Interviewer: The target is a serine-type endopeptidase inhibitor from fabids, possibly one domain of it: MSSILLGINPSTAKICPQYCTDQAGYMTCPSSGNTQLSPSCNCCLAPAGCTLYRADGTSICTGT

The starting binder is an antibody Fv: VH: QVQLVQSGAEVKKPGASVKVSCKASGYTSTNERINWVRQAPRQGLEWMGMIRPYNGTTRYAQKFKDRVTMTRDTSTSTVYMELSSLRSEDTAVYYCARLDTSDDIPRLLYWGQGTLVTVSS VL: DIVMTQTPLSLSVTPGQPASISCRSSESLVDSDGKNFLYWYLHKPGQPPQLLIYLASNRESGVPDRFSGSGSGTDFTLKISRVEAEDVGVYYCMQLLQFPYTFGGGTKVEIK

The two are predicted to dock like this:
Amino acid sequence: MSSILLGINPSTAKICPQYCTDQAGYMTCPSSGNTQLSPSCNCCLAPAGCTLYRADGTSICTGT
Amino acid sequence: QVQLVQSGAEVKKPGASVKVSCKASGYTSTNERINWVRQAPRQGLEWMGMIRPYNGTTRYAQKFKDRVTMTRDTSTSTVYMELSSLRSEDTAVYYCARLDTSDDIPRLLYWGQGTLVTVSS
Amino acid sequence: DIVMTQTPLSLSVTPGQPASISCRSSESLVDSDGKNFLYWYLHKPGQPPQLLIYLASNRESGVPDRFSGSGSGTDFTLKISRVEAEDVGVYYCMQLLQFPYTFGGGTKVEIK
């Protein structure tokens, strides 16, 4: 049952798998510069342009 | 070589609780995502829930939400699944399974040997 | 919850002959990247389930090449090109797209 659908647009909905990787240590986004953010659970959930990194600084993926 | 070693078989009466342990063993001992799956006699596999070792966060299947508790002990690389208010239909083999997420590809790849829990009067 | 429906419930196969198992999901298992979060397992009595196929069509390391997976969306198939005695057991499809993770009802494969 949907309580509220306001602000939901089917053309913008993203379908991502529901698991959390333990490989990501942090994330950066274009809007955050070098500020390390809490990482999304997986690459699919990463906002467009944001990059997930391992704790050692190697990149995992960039959201699309 | 990752191994998950579970505690031994248990016999319980209706209304009791059971707590099954799952310990990573071998030279690579990480508990990244531990899921619990059971199989009752002549039934299929049934996912019960999972625990995320990093922060202890849990997710339970709605069917078990009021009766199941999953916990971890990071010092011993062990997770526990406790099922309370046992009924005869809870008789099953209980498996822990580690979700592997290497390269952001999730797999329920590594499984414990299973723990038989028998609930009978 | 995503309901996973397997057919047939059982197969009796002459050794060396092919087998085919169908799995249908009540909802699409495709994520926005086009990946199908559908998995196949073999469960032999006295052993834990063994992963055979991940993401619908990829064979897990160490799994013989006689096993193959195909399909997308809501319809998936596991094929065994030549069934061997060691392939006896119950086969399950499983989805990892959304909680709760769910399994199909199983397909028992026997040698006749």

Where do they meet?

Designer: All structures and outcomes here are computed, not measured. H: and L: mark the binder's heavy and light chains, each numbered sequentially, and target residues have no prefix.

The antibody sits along a target loop. Its light chain covers I15, P17 and Q18, while CDR-H3 gathers around Y19 and reaches T21 and D22. H:R33 and H:R52 both rest against C20.

Interviewer: Explain what the first round's mutation, L:L97N, does to binding.

Designer: It is predicted to impair binding. This CDR-L3 leucine lies against I15 and P17 and makes a backbone hydrogen bond with Q18. The variant has no reliable pose, but polar asparagine is plausibly a poor partner for those nonpolar side chains.

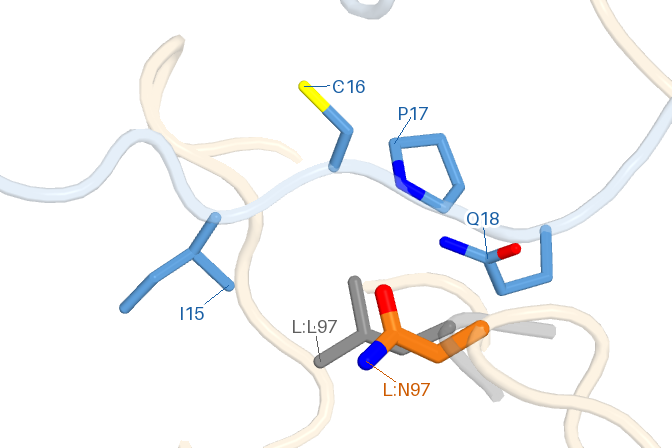
L:L97N beside I15, P17 and Q18, with the old side chain gray, the new one orange and target residues blue. Throughout, dashed lines are the polar contacts of just the one model drawn; a bond that most other predictions lack is treated as absent in the text.

Interviewer: Does L:S32L hold the target more firmly than the running best?

Designer: No, less firmly, by prediction. In CDR-L1, the serine hydrogen-bonds to the I15 backbone through both its own backbone and its hydroxyl. The variant's placement is uncertain, though leucine lacks the hydroxyl and may be too bulky for so close an approach.

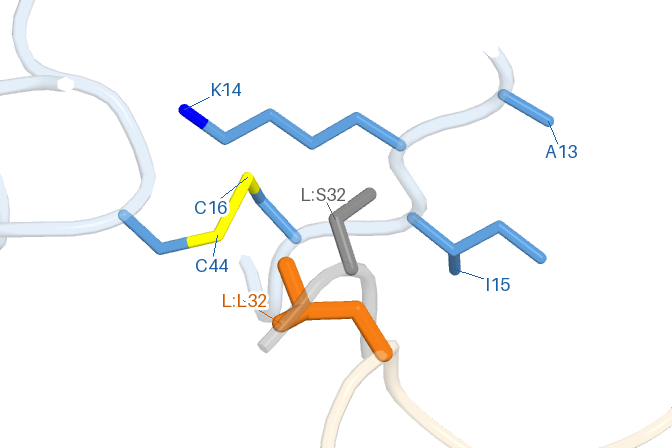
L:S32L near target K14, I15 and C16.

Interviewer: Does H:T101N with H:D104E bind more tightly or more loosely?

Designer: More loosely, as modelled. In CDR-H3, H:T101 touches Y19 and T21 and hydrogen-bonds to T21 and D22, while H:D104 hydrogen-bonds to Y19. Longer side chains could misplace those polar groups, but no dependable pose emerges, and neither mutation can be blamed alone.

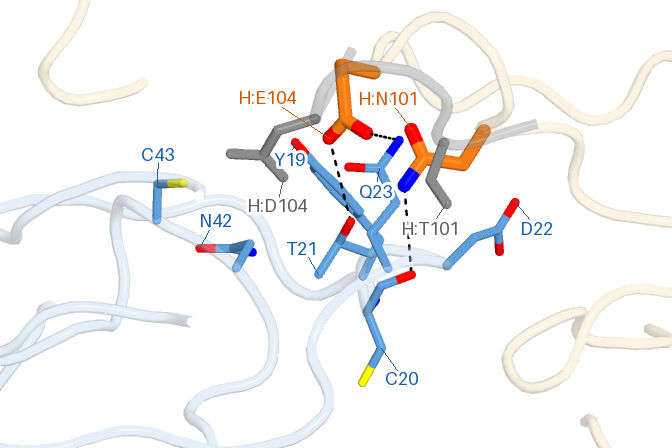
H:T101N and H:D104E with target Y19, T21, D22 and C43.

Interviewer: What is H:T101Y with L:Q98S likely to do?

Designer: Likely diminish binding. Tyrosine may crowd the threonine's place beside Y19 and T21, and serine may fall short of Q18, which L:Q98 touches. Both are guesses, since the mutations come together and the resulting geometry is unclear.

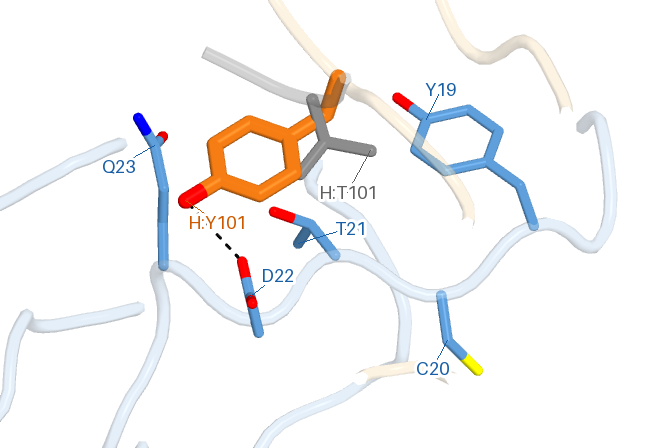
H:T101Y near target Y19, T21 and D22.

Interviewer: Explain the effect of H:D104T with H:P106S.

Designer: The pair is predicted to impair binding severely. Both original residues engage Y19, the aspartate through hydrogen bonds and the proline through packing. The variant cannot be placed with confidence. My inference is that changing both disrupts the seat for Y19, perhaps also loosening a loop that proline stiffens.

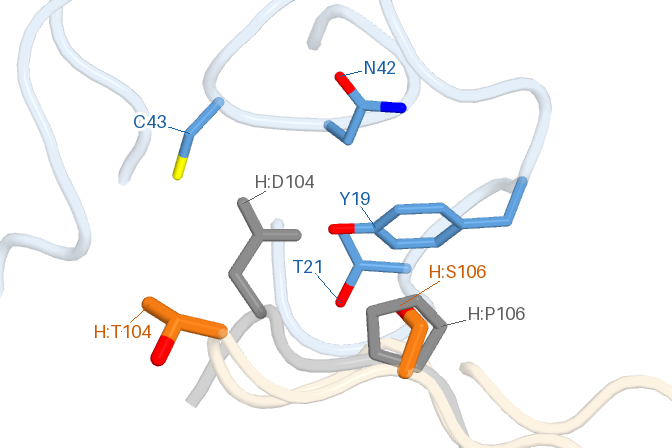
H:D104T and H:P106S laid onto the earlier design's pose, near target Y19, N42 and C43.

Interviewer: Is the target held more firmly with L:D33S?

Designer: No, about as firmly, in the prediction. Neither aspartate nor serine keeps a steady target contact at this CDR-L1 position, which fits the lack of effect. The starting design remains the running best.

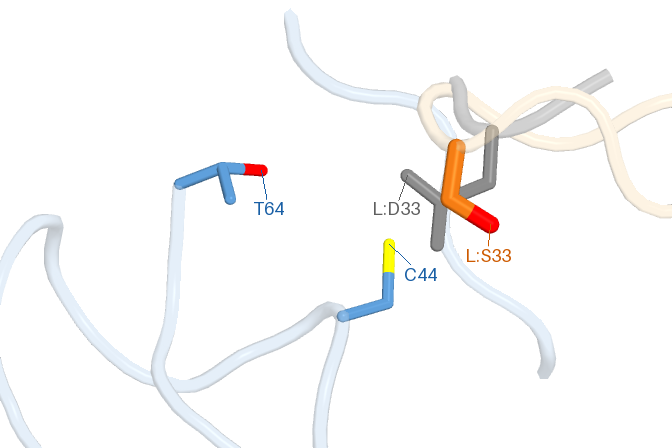
L:D33S with target C44 and T64.

Interviewer: Is binding tighter or looser with H:R33D?

Designer: Much tighter, as computed, and this becomes the running best. The CDR-H1 arginine lies against C20 and hydrogen-bonds to the C20 and T21 backbones, whereas aspartate only grazes Y19 and C20.

The gains appear elsewhere: H:D103 forms a salt bridge with R54, H:D104 meets N42, and L:D31 meets C44. Meanwhile H:T101 loses its hydrogen bond to D22, L:Y101 loses its bond to the Q18 backbone, and L:Q98 eases away from Q18. The long, positive arginine may hold the antibody in a poorer overall position despite its own contacts.

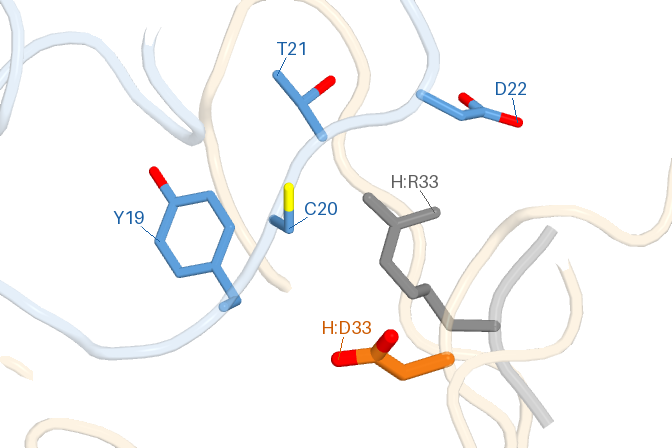
H:R33D beside target Y19, C20 and T21.

Interviewer: What's L:D31M likely to do on that background?

Designer: Likely weaken binding greatly. Methionine touches P17 and C44 just as aspartate does, so its own contacts don't explain the drop. However, L:S32 loses K14, and L:D33 loses the C44 packing and T64 hydrogen bond it has in the running best. The short aspartate may help position its CDR-L1 neighbours.

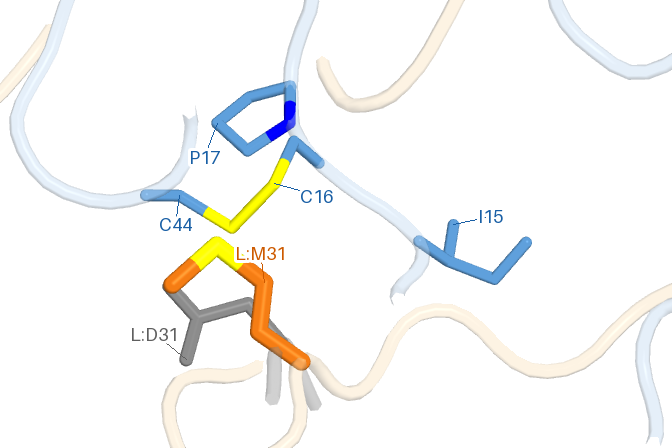
L:D31M beside target P17 and C44.

Interviewer: Explain what L:F37S does.

Designer: It leaves predicted binding about unchanged and is not kept. Serine gives up the ring's contact with P17, and L:F99 loses its backbone hydrogen bond to Q18. Those contacts seem dispensable here, perhaps because L:D31 and L:L97 also cover P17.

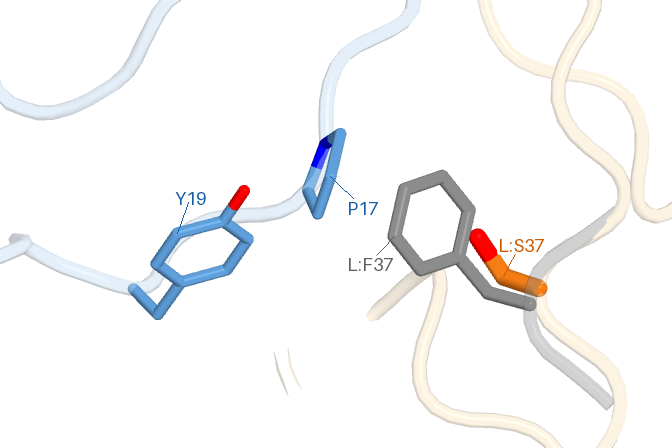
L:F37S with target P17 and Y19.

Interviewer: Does L:D33R with L:F99Y give a firmer hold than the running best?

Designer: Yes, a firmer one is predicted, and both are carried forward. Arginine keeps the contact with C44, in a target helix, but drops the hydrogen bond to T64. Tyrosine keeps phenylalanine's packing and backbone hydrogen bond with Q18. These contacts don't explain the gain, and this round cannot assign it to either mutation.

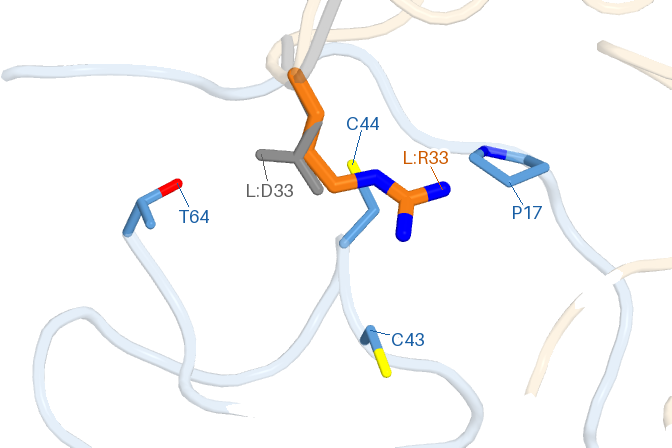
L:D33R near target C43, C44 and T64.

Interviewer: Does H:T101S with L:Q98H bind more tightly or more loosely?

Designer: Neither; it is expected to bind about as well, so the running best stands. Serine preserves threonine's packing with Y19 and T21 and its hydrogen bonds to T21, suggesting the methyl group is unnecessary. L:Q98H merely trades a glancing contact with Q18 for one with I15.

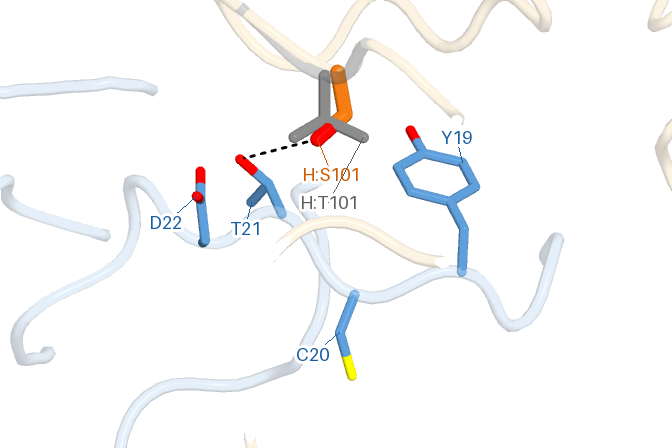
H:T101S beside target Y19 and T21.

Interviewer: What is L:F37Y with L:Y99F likely to do to binding?

Designer: Likely nothing much, and neither is kept. Each ring retains its partner, P17 and Q18 respectively, although H:T101 loses its backbone hydrogen bond to T21. Undoing L:F99Y without evident cost hints that L:D33R matters more in the earlier pair, but the accompanying L:F37Y prevents a clean comparison.

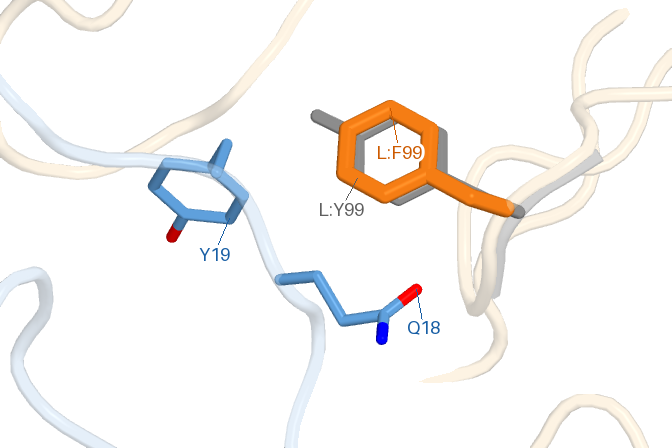
L:Y99F with target Q18 and Y19.

Interviewer: Explain how H:T101A affects binding.

Designer: It enhances predicted binding and joins the running best. Alanine still nestles against Y19 and T21 and keeps the backbone hydrogen bond to T21, while the hydroxyl's bond disappears. Elsewhere, H:N31 loses D22, H:D104 loses N42, and L:Y99 loses its backbone bond to Q18.

Those losses don't account for an improvement. Possibly a small nonpolar group suits this spot, because burying a hydroxyl means stripping away its water. That would fit the neutral pair containing serine and the poorer pairs containing asparagine or tyrosine.

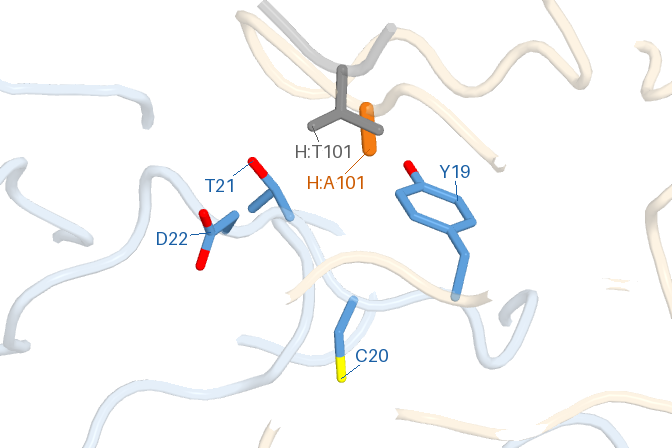
H:T101A beside target Y19, T21 and D22.

Interviewer: Does H:D103A leave the target more firmly bound?

Designer: No, less firmly, as modelled. The backbone hydrogen bond to Q23 survives, but alanine cannot form the salt bridge with R54. Since this is a single mutation, it is good evidence that the charge pairing contributes.

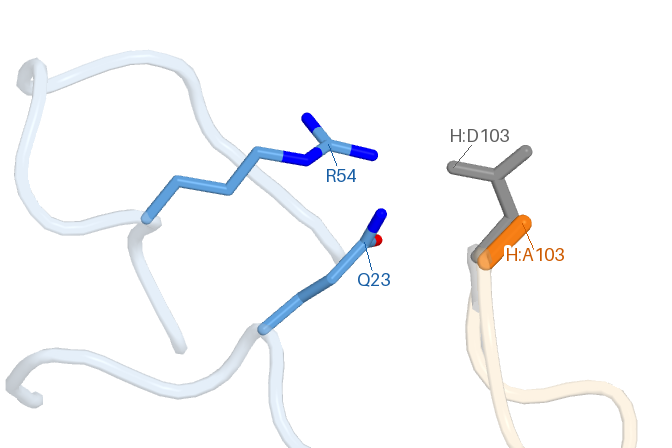
H:D103A with target Q23 and R54.

Interviewer: Is the H:R52Q variant tighter or looser than the running best?

Designer: Far looser, by prediction. This CDR-H2 arginine hydrogen-bonds to the Q18 backbone and rests against C20, while glutamine hardly reaches C20. H:A101 also loses its hold on T21, and H:E32 its packing with D22. New contacts form, from H:E32 to T21, H:Y54 to D22 and L:L97 to Q18, but evidently don't compensate. Arginine's reach probably helps seat the target loop.

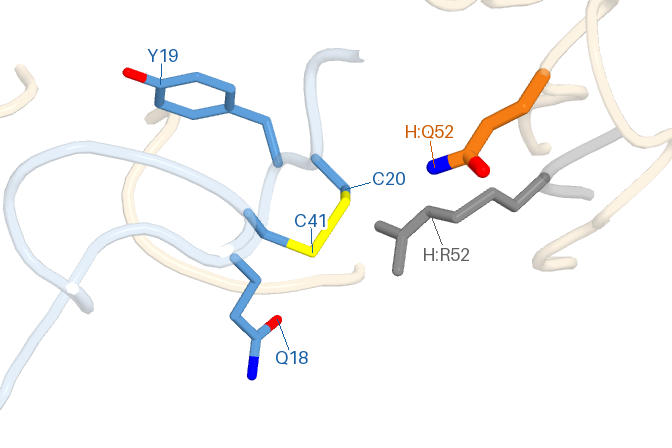
H:R52Q near target Q18, Y19 and C20.

Interviewer: What's L:V30L likely to do?

Designer: Likely nothing, so valine stays. Both side chains only brush I15, suggesting that this CDR-L1 position is too peripheral for a little extra bulk to matter.

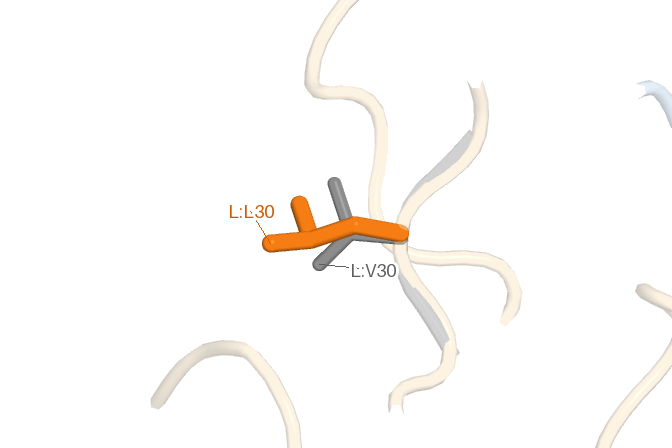
L:V30L, with no target residue close enough to be drawn.

Interviewer: Explain what H:E32R with L:L97V does.

Designer: The pair impairs predicted binding and is dropped. H:R32 keeps the contact with D22 and adds a salt bridge to it, and L:R33 gains a hydrogen bond to Y19. But valine only skims C16 and P17, where leucine fits against I15 and P17, and L:S32 loses its side-chain bond to the I15 backbone. The light-chain losses may outweigh the new charge pair, though neither mutation is isolated.

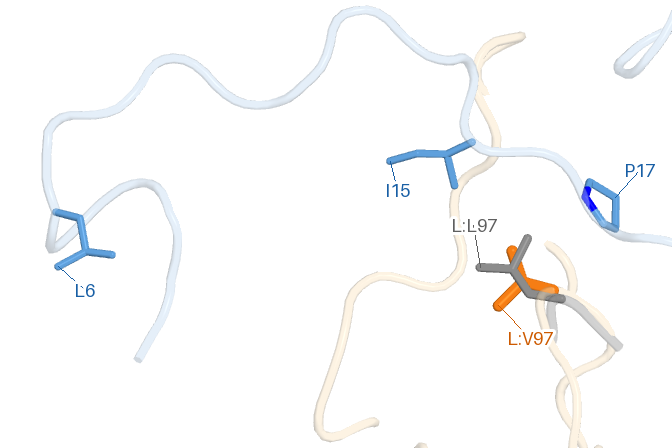
L:L97V with target L6, I15 and P17.

Interviewer: Which design is best overall?

Designer: The one carrying H:R33D, H:T101A, L:D33R and L:F99Y. It has a confidently modelled interface and is predicted to bind far better than the start: VH: QVQLVQSGAEVKKPGASVKVSCKASGYTSTNEDINWVRQAPRQGLEWMGMIRPYNGTTRYAQKFKDRVTMTRDTSTSTVYMELSSLRSEDTAVYYCARLDASDDIPRLLYWGQGTLVTVSS VL: DIVMTQTPLSLSVTPGQPASISCRSSESLVDSRGKNFLYWYLHKPGQPPQLLIYLASNRESGVPDRFSGSGSGTDFTLKISRVEAEDVGVYYCMQLLQYPYTFGGGTKVEIK

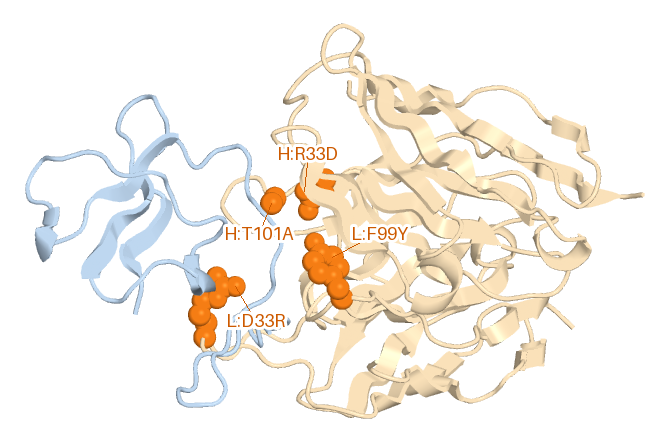
The whole final complex, with the target pale blue, the binder pale orange and side chains that differ from the start as orange spheres.

Interviewer: What does this target want from a binder?

Designer: The predictions favor a close fit along the loop from K14 to Q23. On the heavy chain, that means long H:R52 reaching the Q18 backbone, acidic H:D103 facing R54, and small H:A101 against Y19 and T21. H:D104 and H:P106 appear worth keeping around Y19, though that evidence comes from paired mutations. H:D33 is strongly preferred over arginine, even with little contact of its own.

On the light chain, they favor nonpolar L:L97 against I15 and P17, small polar L:S32 at the I15 backbone, and L:D31 rather than methionine beside P17 and C44. L:R33 and L:Y99 help as a pair, while L:V30 and L:F37 tolerate the replacements tried.

They argue against adding bulk at L:S32 and probably H:A101, making L:L97 polar, shortening H:R52, or removing the charge of H:D103. A new hydrogen bond or salt bridge is worth having only if the surrounding fit survives.